The starting design is a 73-residue minibinder with no well-defined position on its target, a YbaK/prolyl-tRNA synthetase domain protein from Alphaproteobacteria. All structures and binding outcomes here are computed predictions, not measurements.

Target sequence: MDASSAFKDSLPTTPEAIMAVLKRLDISFSTHHHPPLRTVEDSKQFRDGMNGAHIKNLYMRDRKKKNFLVVADEDRTIDMKTLNGRIGCDRLSFGSADRLFEMLGVRPGAVSPLTLINDPDQAVRLVIDAKILQGGMIYVHPLVNDVTLGMSPDGLRRFFQHTGHDPMVLDFDSKGTTLEQS

Starting design: MKEYFKKMSDEKFLQKIANGAIWIFDENGKQKEDMETVLKIFKDLKENGEPDFPVYVYVFRNGKITKIKPKNQ

Predicted starting complex, target first:
Amino acid sequence: MDASSAFKDSLPTTPEAIMAVLKRLDISFSTHHHPPLRTVEDSKQFRDGMNGAHIKNLYMRDRKKKNFLVVADEDRTIDMKTLNGRIGCDRLSFGSADRLFEMLGVRPGAVSPLTLINDPDQAVRLVIDAKILQGGMIYVHPLVNDVTLGMSPDGLRRFFQHTGHDPMVLDFDSKGTTLEQS
Amino acid sequence: MKEYFKKMSDEKFLQKIANGAIWIFDENGKQKEDMETVLKIFKDLKENGEPDFPVYVYVFRNGKITKIKPKNQ
């Protein structure tokens, strides 16, 4: 039982609080307002002015109760059954909404890389699709789904340095080949 | 909804659960967390448009939520 909930209660949980953290860290970002977006498909309708990488966030746990946040390009196809081998963890299952709230202090739909601010003990292992780090801009939600922030890979990396998370970068294109072998 | 699922790969279905676009609850309100279990449910959704398990499937799509009841509900 974590009796120190007052510490977690002091963590930023609003878009304004997240943006204040980014400004304090001297991390540049753009702000984009739009109607609430619930899925990747919904989000694709409102991309004007947001050229860059858009992401999806997968919260998962392995059989040994280790927690993972997988951040990937929104169009990335991930072999979910073998992902544990790529990460080097035990068999994966889906994290429940209750566990998500326990670990990251947010409800489903509010998960983004920025929610790691609510994980001061690095209880969640960050896994990043290398593709989203290769472009110029990455678009993330600041705990709400009607605002999108655009920031550089360097800005996101500096944010993770602040939260203490050392990302595992996976190259889902690491086979590096489109060769068709018969 | 049957055609929606028929066009979806196993891996896409698993990702939609992992990112919160699809939710599966049993009749007691507990989420289904096991990949093998949810893939059995997915097979029913592709074949019949509804689960044969006693579960409720929620799909966020096109800005709305579709609730799919188990067979015989």
């Amino acid at each position: 039982m974590d009796a120190s909930s007052a510490f977690k209660d002091s963590l930023p949980t609003t878009p304004e609080a997240i943006m204040a953290v980014l400004k304090r860290l001297d991390i540049s970002f753009s702000t984009h307002h739009h109607p609430p977006l619930r899925t990747v498909e919904d989000s694709k309708q409102f991309r004007d002015g947001m050229n860059g990488a858009h992401i999806k966030n997968l919260y998962m746990r392995d059989r040994k109760k280790k927690n993972f946040l997988v951040v990937a390009d929104e169009d990335r196809t991930i072999d979910m059954k073998t992902l544990n081998g790529r990460i080097g963890c035990d068999r994966l299952s889906f994290g429940s909404a209750d566990r998500l709230f326990e670990m990251l202090g947010v409800r489903p739909g509010a998960v983004s890389p920025l929610t790691l601010i609510n994980d001061p003990d690095q209880a969640v292992r960050l896994v990043i699709d290398a593709k989203i780090l290769q472009g110029g801009m990455i678009y993330v939600h600041p705990l709400v789904n009607d605002v999108t922030l655009g920031m550089s890979p360097d800005g996101l990396r500096r944010f993770f340095q602040h939260t203490g998370h050392d990302p595992m970068v996976l190259d889902f294109d690491s086979k590096g080949t489109t060769l068709e072998q018969s | 909804m049957k055609e929606y699922f028929k066009k979806m790969s196993d891996e896409k279905f698993l990702q939609k659960i992992a990112n919160g676009a699809i939710w599966i609850f049993d009749e007691n309100g507990k989420q289904k967390e096991d990949m093998e279990t949810v893939l059995k449910i997915f097979k029913d959704l592709k074949e019949n448009g509804e689960p044969d398990f006693p579960v409720y499937v929620y799909v966020f799509r096109n800005g709305k939520i579709t609730k799919i009841k188990p067979k015989n509900q």

Each design is compared with the current lead, the best one up to that point.

Following M35L, the binder is predicted to bind more weakly. The change puts a branched leucine in place of a flexible methionine in helix 3. Neither version has a reliable placement, so contacts cannot explain the difference, and Met35 stays.

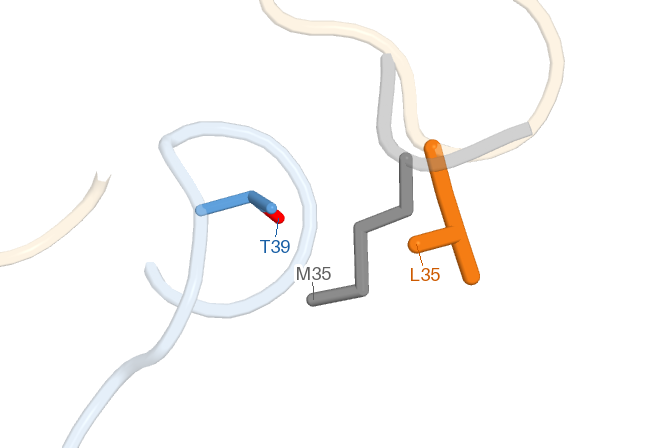
M35L near target Thr39, with the old binder laid onto the new pose (old side chain gray, new orange, target residues blue). Here and below, any dashes link polar atoms that lie close in one sampled model; some don't hold up in repeat predictions, and the text doesn't count them.

For E11D, predicted affinity improves. The previously unplaced binder now settles, with Asp11 in helix 2 resting against target Asp79 and Met80 and hydrogen-bonding to the Met80 backbone. The shorter side chain may position that bond well enough to offset the nearby negative charge of Asp79. This design becomes the current lead.

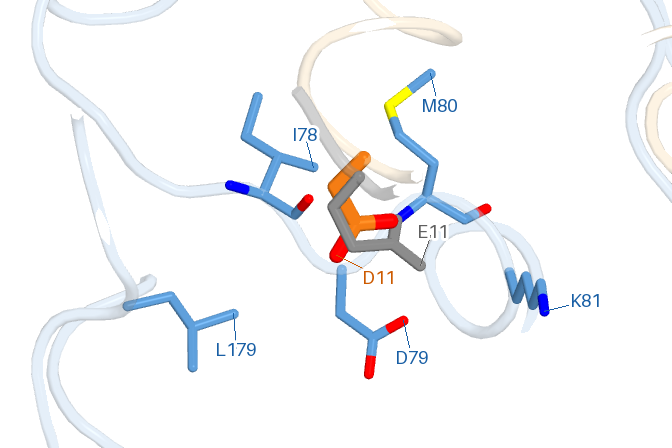
E11D with target Ile78, Asp79, Met80 and Lys81.

For E33F, the model expects binding to fall sharply. In the lead, loop residue Glu33 lies against target Phe94, and their backbones share a hydrogen bond. With phenylalanine, the binder loses its defined position, perhaps because the ring distorts the loop that makes this pairing. Glu33 stays.

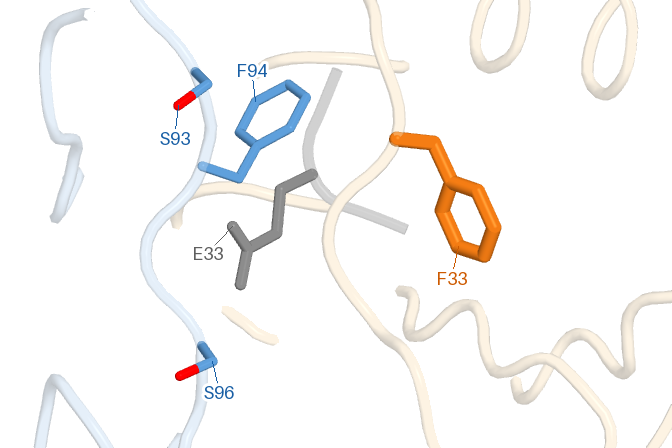
E33F laid onto the earlier pose, with target Ser93, Phe94 and Ser96.

The change modeled next, L39N, appears to impair binding severely. Leu39 in helix 3 only grazes target Lys81, yet the asparagine version cannot be placed reliably. So slight a contact explains little; leucine may instead support the binder's own fold, and it is retained.

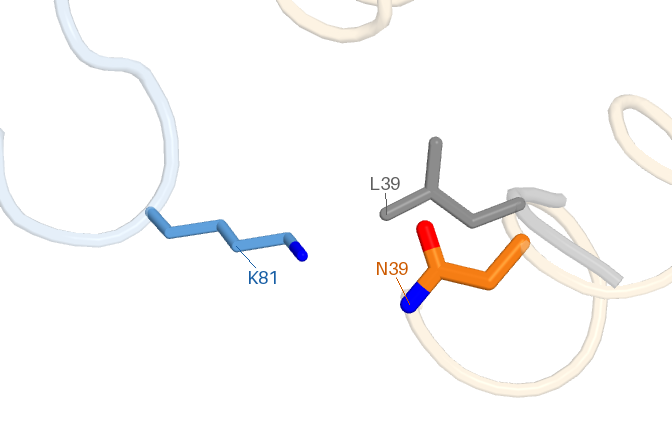
L39N laid onto the earlier pose, with target Lys81.

Following N19M, the binder is predicted to bind more strongly. Asn19 in helix 2 merely brushes target Asn57 and Leu58, whereas methionine nestles against Lys56 and Leu58. Its flexible, nonpolar chain probably suits the leucine and the hydrocarbon stretch of the lysine. N19M joins E11D in the current lead.

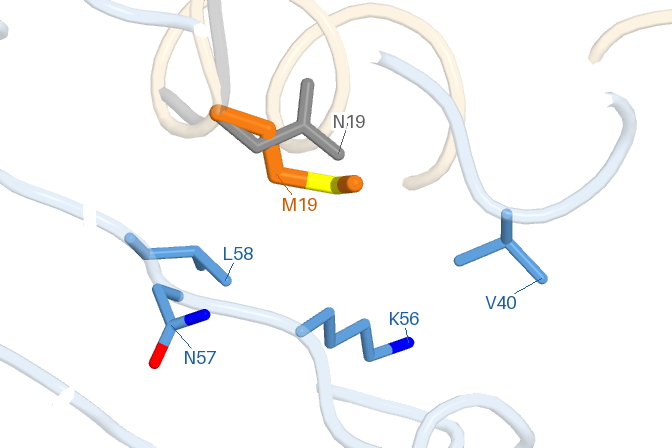
N19M with target Val40, Lys56, Asn57 and Leu58.

With N62K, predicted affinity is essentially unaltered. This binder loop position hydrogen-bonds to target Asp42 through its backbone, which either residue can supply. The added positive charge forms no salt bridge, and the lead keeps Asn62.

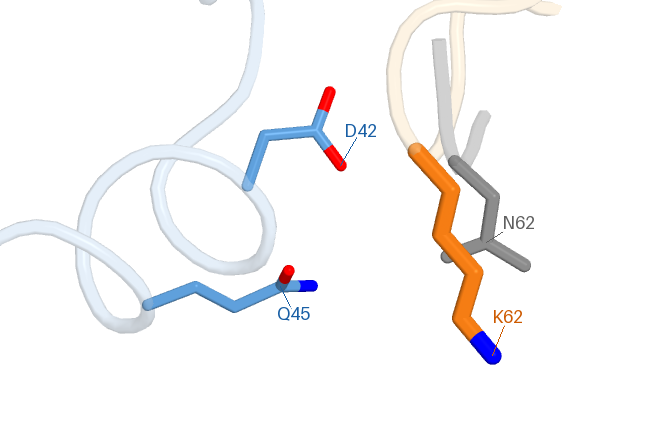
N62K with target Asp42 and Gln45.

For V38K, binding is expected to drop steeply. Val38 in helix 3 sits against target Phe94, while the lysine version has no dependable placement. The likely cost is forcing a long, charged side chain into a compact hydrophobic contact. Valine stays.

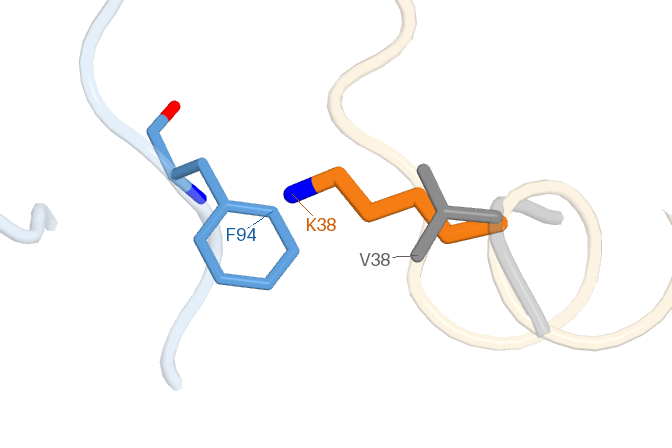
V38K laid onto the earlier pose, with target Phe94.

When L14F is modeled, it appears to weaken binding greatly. Leu14 in helix 2 fits against target Met80 and Phe94, but with phenylalanine the arrangement becomes uncertain. Both residues are hydrophobic, which suggests that size and shape matter here too. The lead keeps leucine.

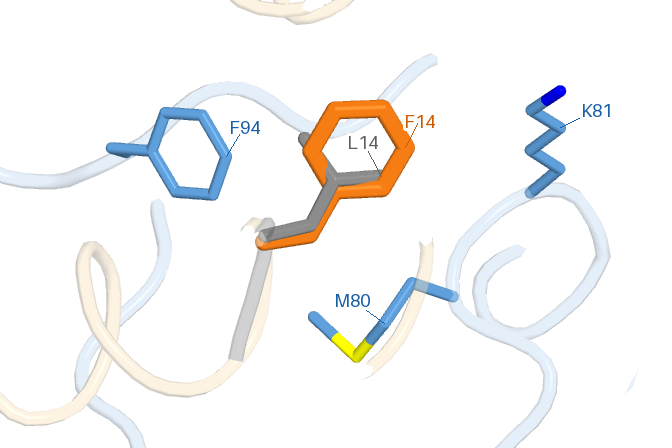
L14F with target Met80, Lys81 and Phe94.

Following D11K, predicted binding is much weaker. Charge alone would favor lysine beside target Asp79, yet the binder no longer finds a clear position. Lysine cannot accept a hydrogen bond from the target's Met80 backbone as the aspartate side chain can, and that loss may outweigh any attraction. Asp11 stays.

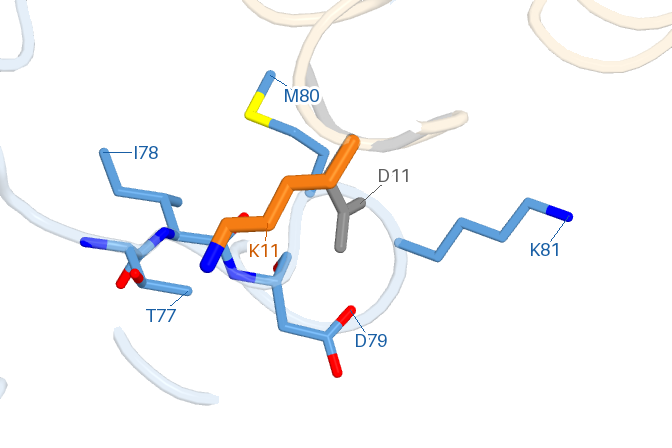
D11K laid onto the earlier pose, with target Thr77 through Lys81.

With M19W, predicted affinity is badly compromised. Methionine's fit against target Lys56 and Leu58 gives way to an ill-defined complex. This site seems to want more nonpolar surface than asparagine offers, without the rigid bulk of tryptophan. Met19 is retained.

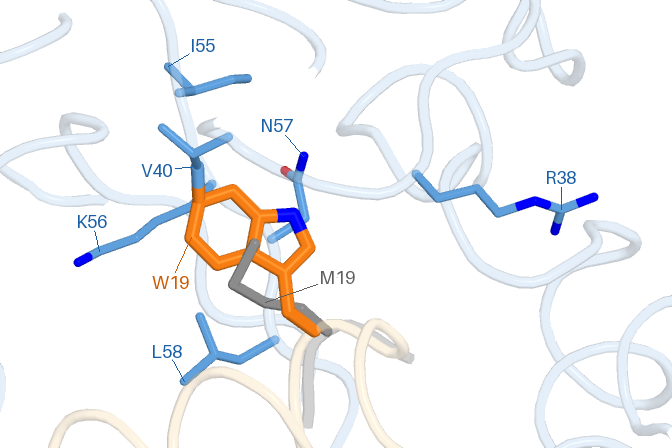
M19W with target Arg38, Val40, Lys56 and Leu58.

For N62R, the model expects binding to hold. The binder's backbone hydrogen bond to target Asp42 is reduced to a glancing contact, suggesting that this bond contributes little. The current lead is unchanged.

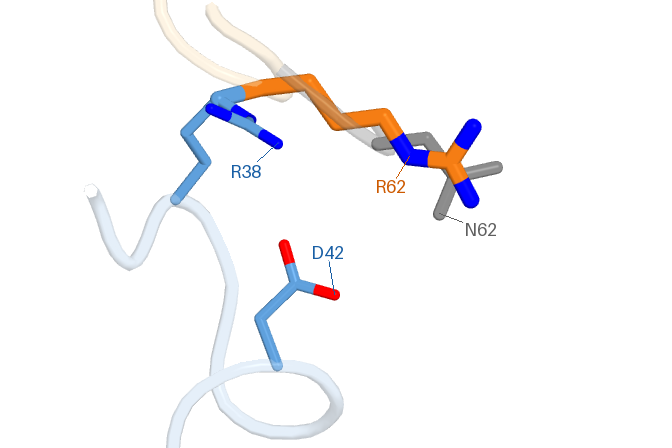
N62R with target Arg38 and Asp42.

In the model, W23Q appears to enhance binding greatly. Trp23 in strand 1 rests on target Pro108, whereas glutamine only skims Arg38, Ala97 and Pro108. Binder Met35 also loses its contact with target Met80. These lighter contacts do not explain the gain, though a smaller, polar residue might let the binder seat more comfortably. W23Q is carried into the current lead.

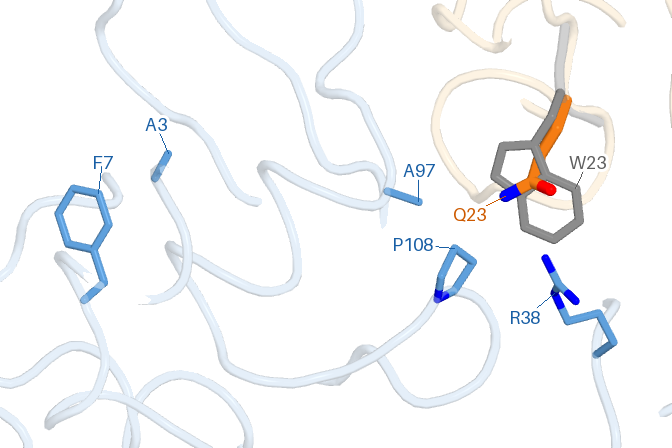
W23Q with target Arg38, Ala97 and Pro108.

Following F60Q, the binder is predicted to bind about as strongly as before. Phe60 in strand 2 lies against target Arg38, while glutamine makes no lasting contact, and the backbone hydrogen bond from binder Gly20 to Arg38 disappears too. Both interactions seem dispensable, but with nothing gained, Phe60 stays.

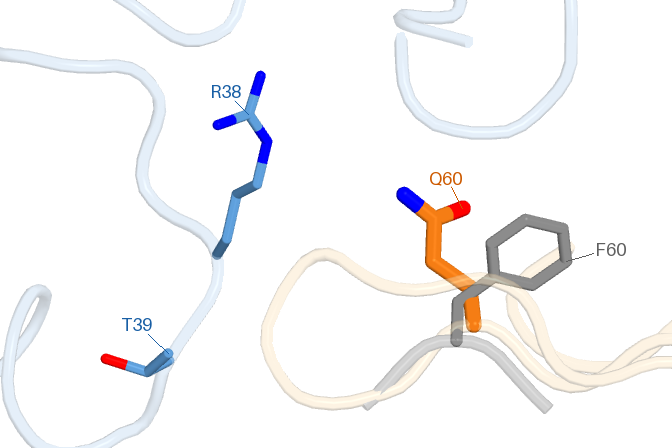
F60Q with target Arg38 and Thr39.

With R61Y, predicted affinity is much the same. Arg61 in strand 2 lightly touches target Asp42, and tyrosine does likewise with Glu41 and Asp42. Neither seems to engage this acidic patch closely enough to matter, and the lead keeps arginine.

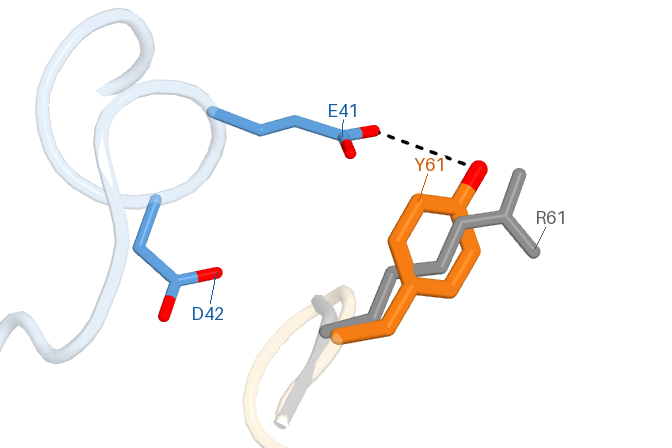
R61Y with target Glu41 and Asp42.

For D11P, the model expects binding to fall a long way. Asp11's contacts with target Asp79 and Met80 give way to an uncertain placement. Proline cannot supply the side-chain hydrogen bond and may also constrain helix 2. Taken with glutamate and lysine, this points to a need for a short hydrogen-bond acceptor, and Asp11 stays.

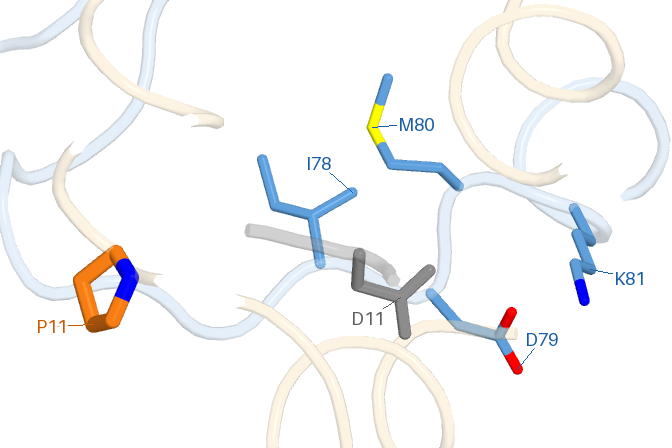
D11P laid onto the earlier pose, with target Ile78 through Lys81.

The best design overall combines E11D, N19M and W23Q. It has a confidently modeled interface and is predicted to bind far better than the starting design.

Final design: MKEYFKKMSDDKFLQKIAMGAIQIFDENGKQKEDMETVLKIFKDLKENGEPDFPVYVYVFRNGKITKIKPKNQ

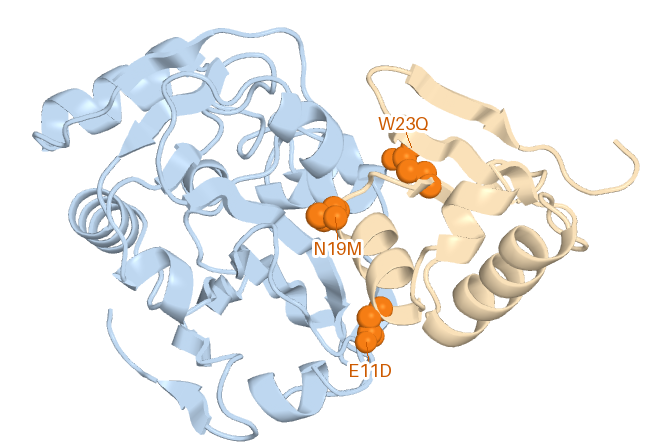
The whole final complex, with the target pale blue, the binder pale orange and the changed side chains as orange spheres.

The predictions favor a binder that covers the target's hydrophobic surface around Leu58, Met60, Met80, Leu92 and Phe94 with nonpolar side chains of modest bulk. Binder Leu14, Ile17, Ala18, Met35 and Val38 converge on target Phe94, while a flexible methionine at binder position 19 reaches target Lys56 and Leu58.

Polar contacts surround this core. Aspartate is favored at binder position 11, where it bonds to the target's Met80 backbone, and binder Ala18 and Glu33 pair backbone to backbone with target Tyr59 and Phe94. Binder Gln15 hydrogen-bonds to target Lys56 and Ile78, and binder Asp10, Lys16 and Asp34 form salt bridges with target Lys81, Glu41 and Arg91, respectively, although no change tests these four positions. Glutamine is strongly preferred to tryptophan at binder position 23, while positions 60 to 62 tolerate the changes tried.

On the binder, the predictions argue against aromatic bulk at 14, 19 and 33, lysine at 38, asparagine in place of Leu39, and trading Asp11's hydrogen bond for an apparently better charge match.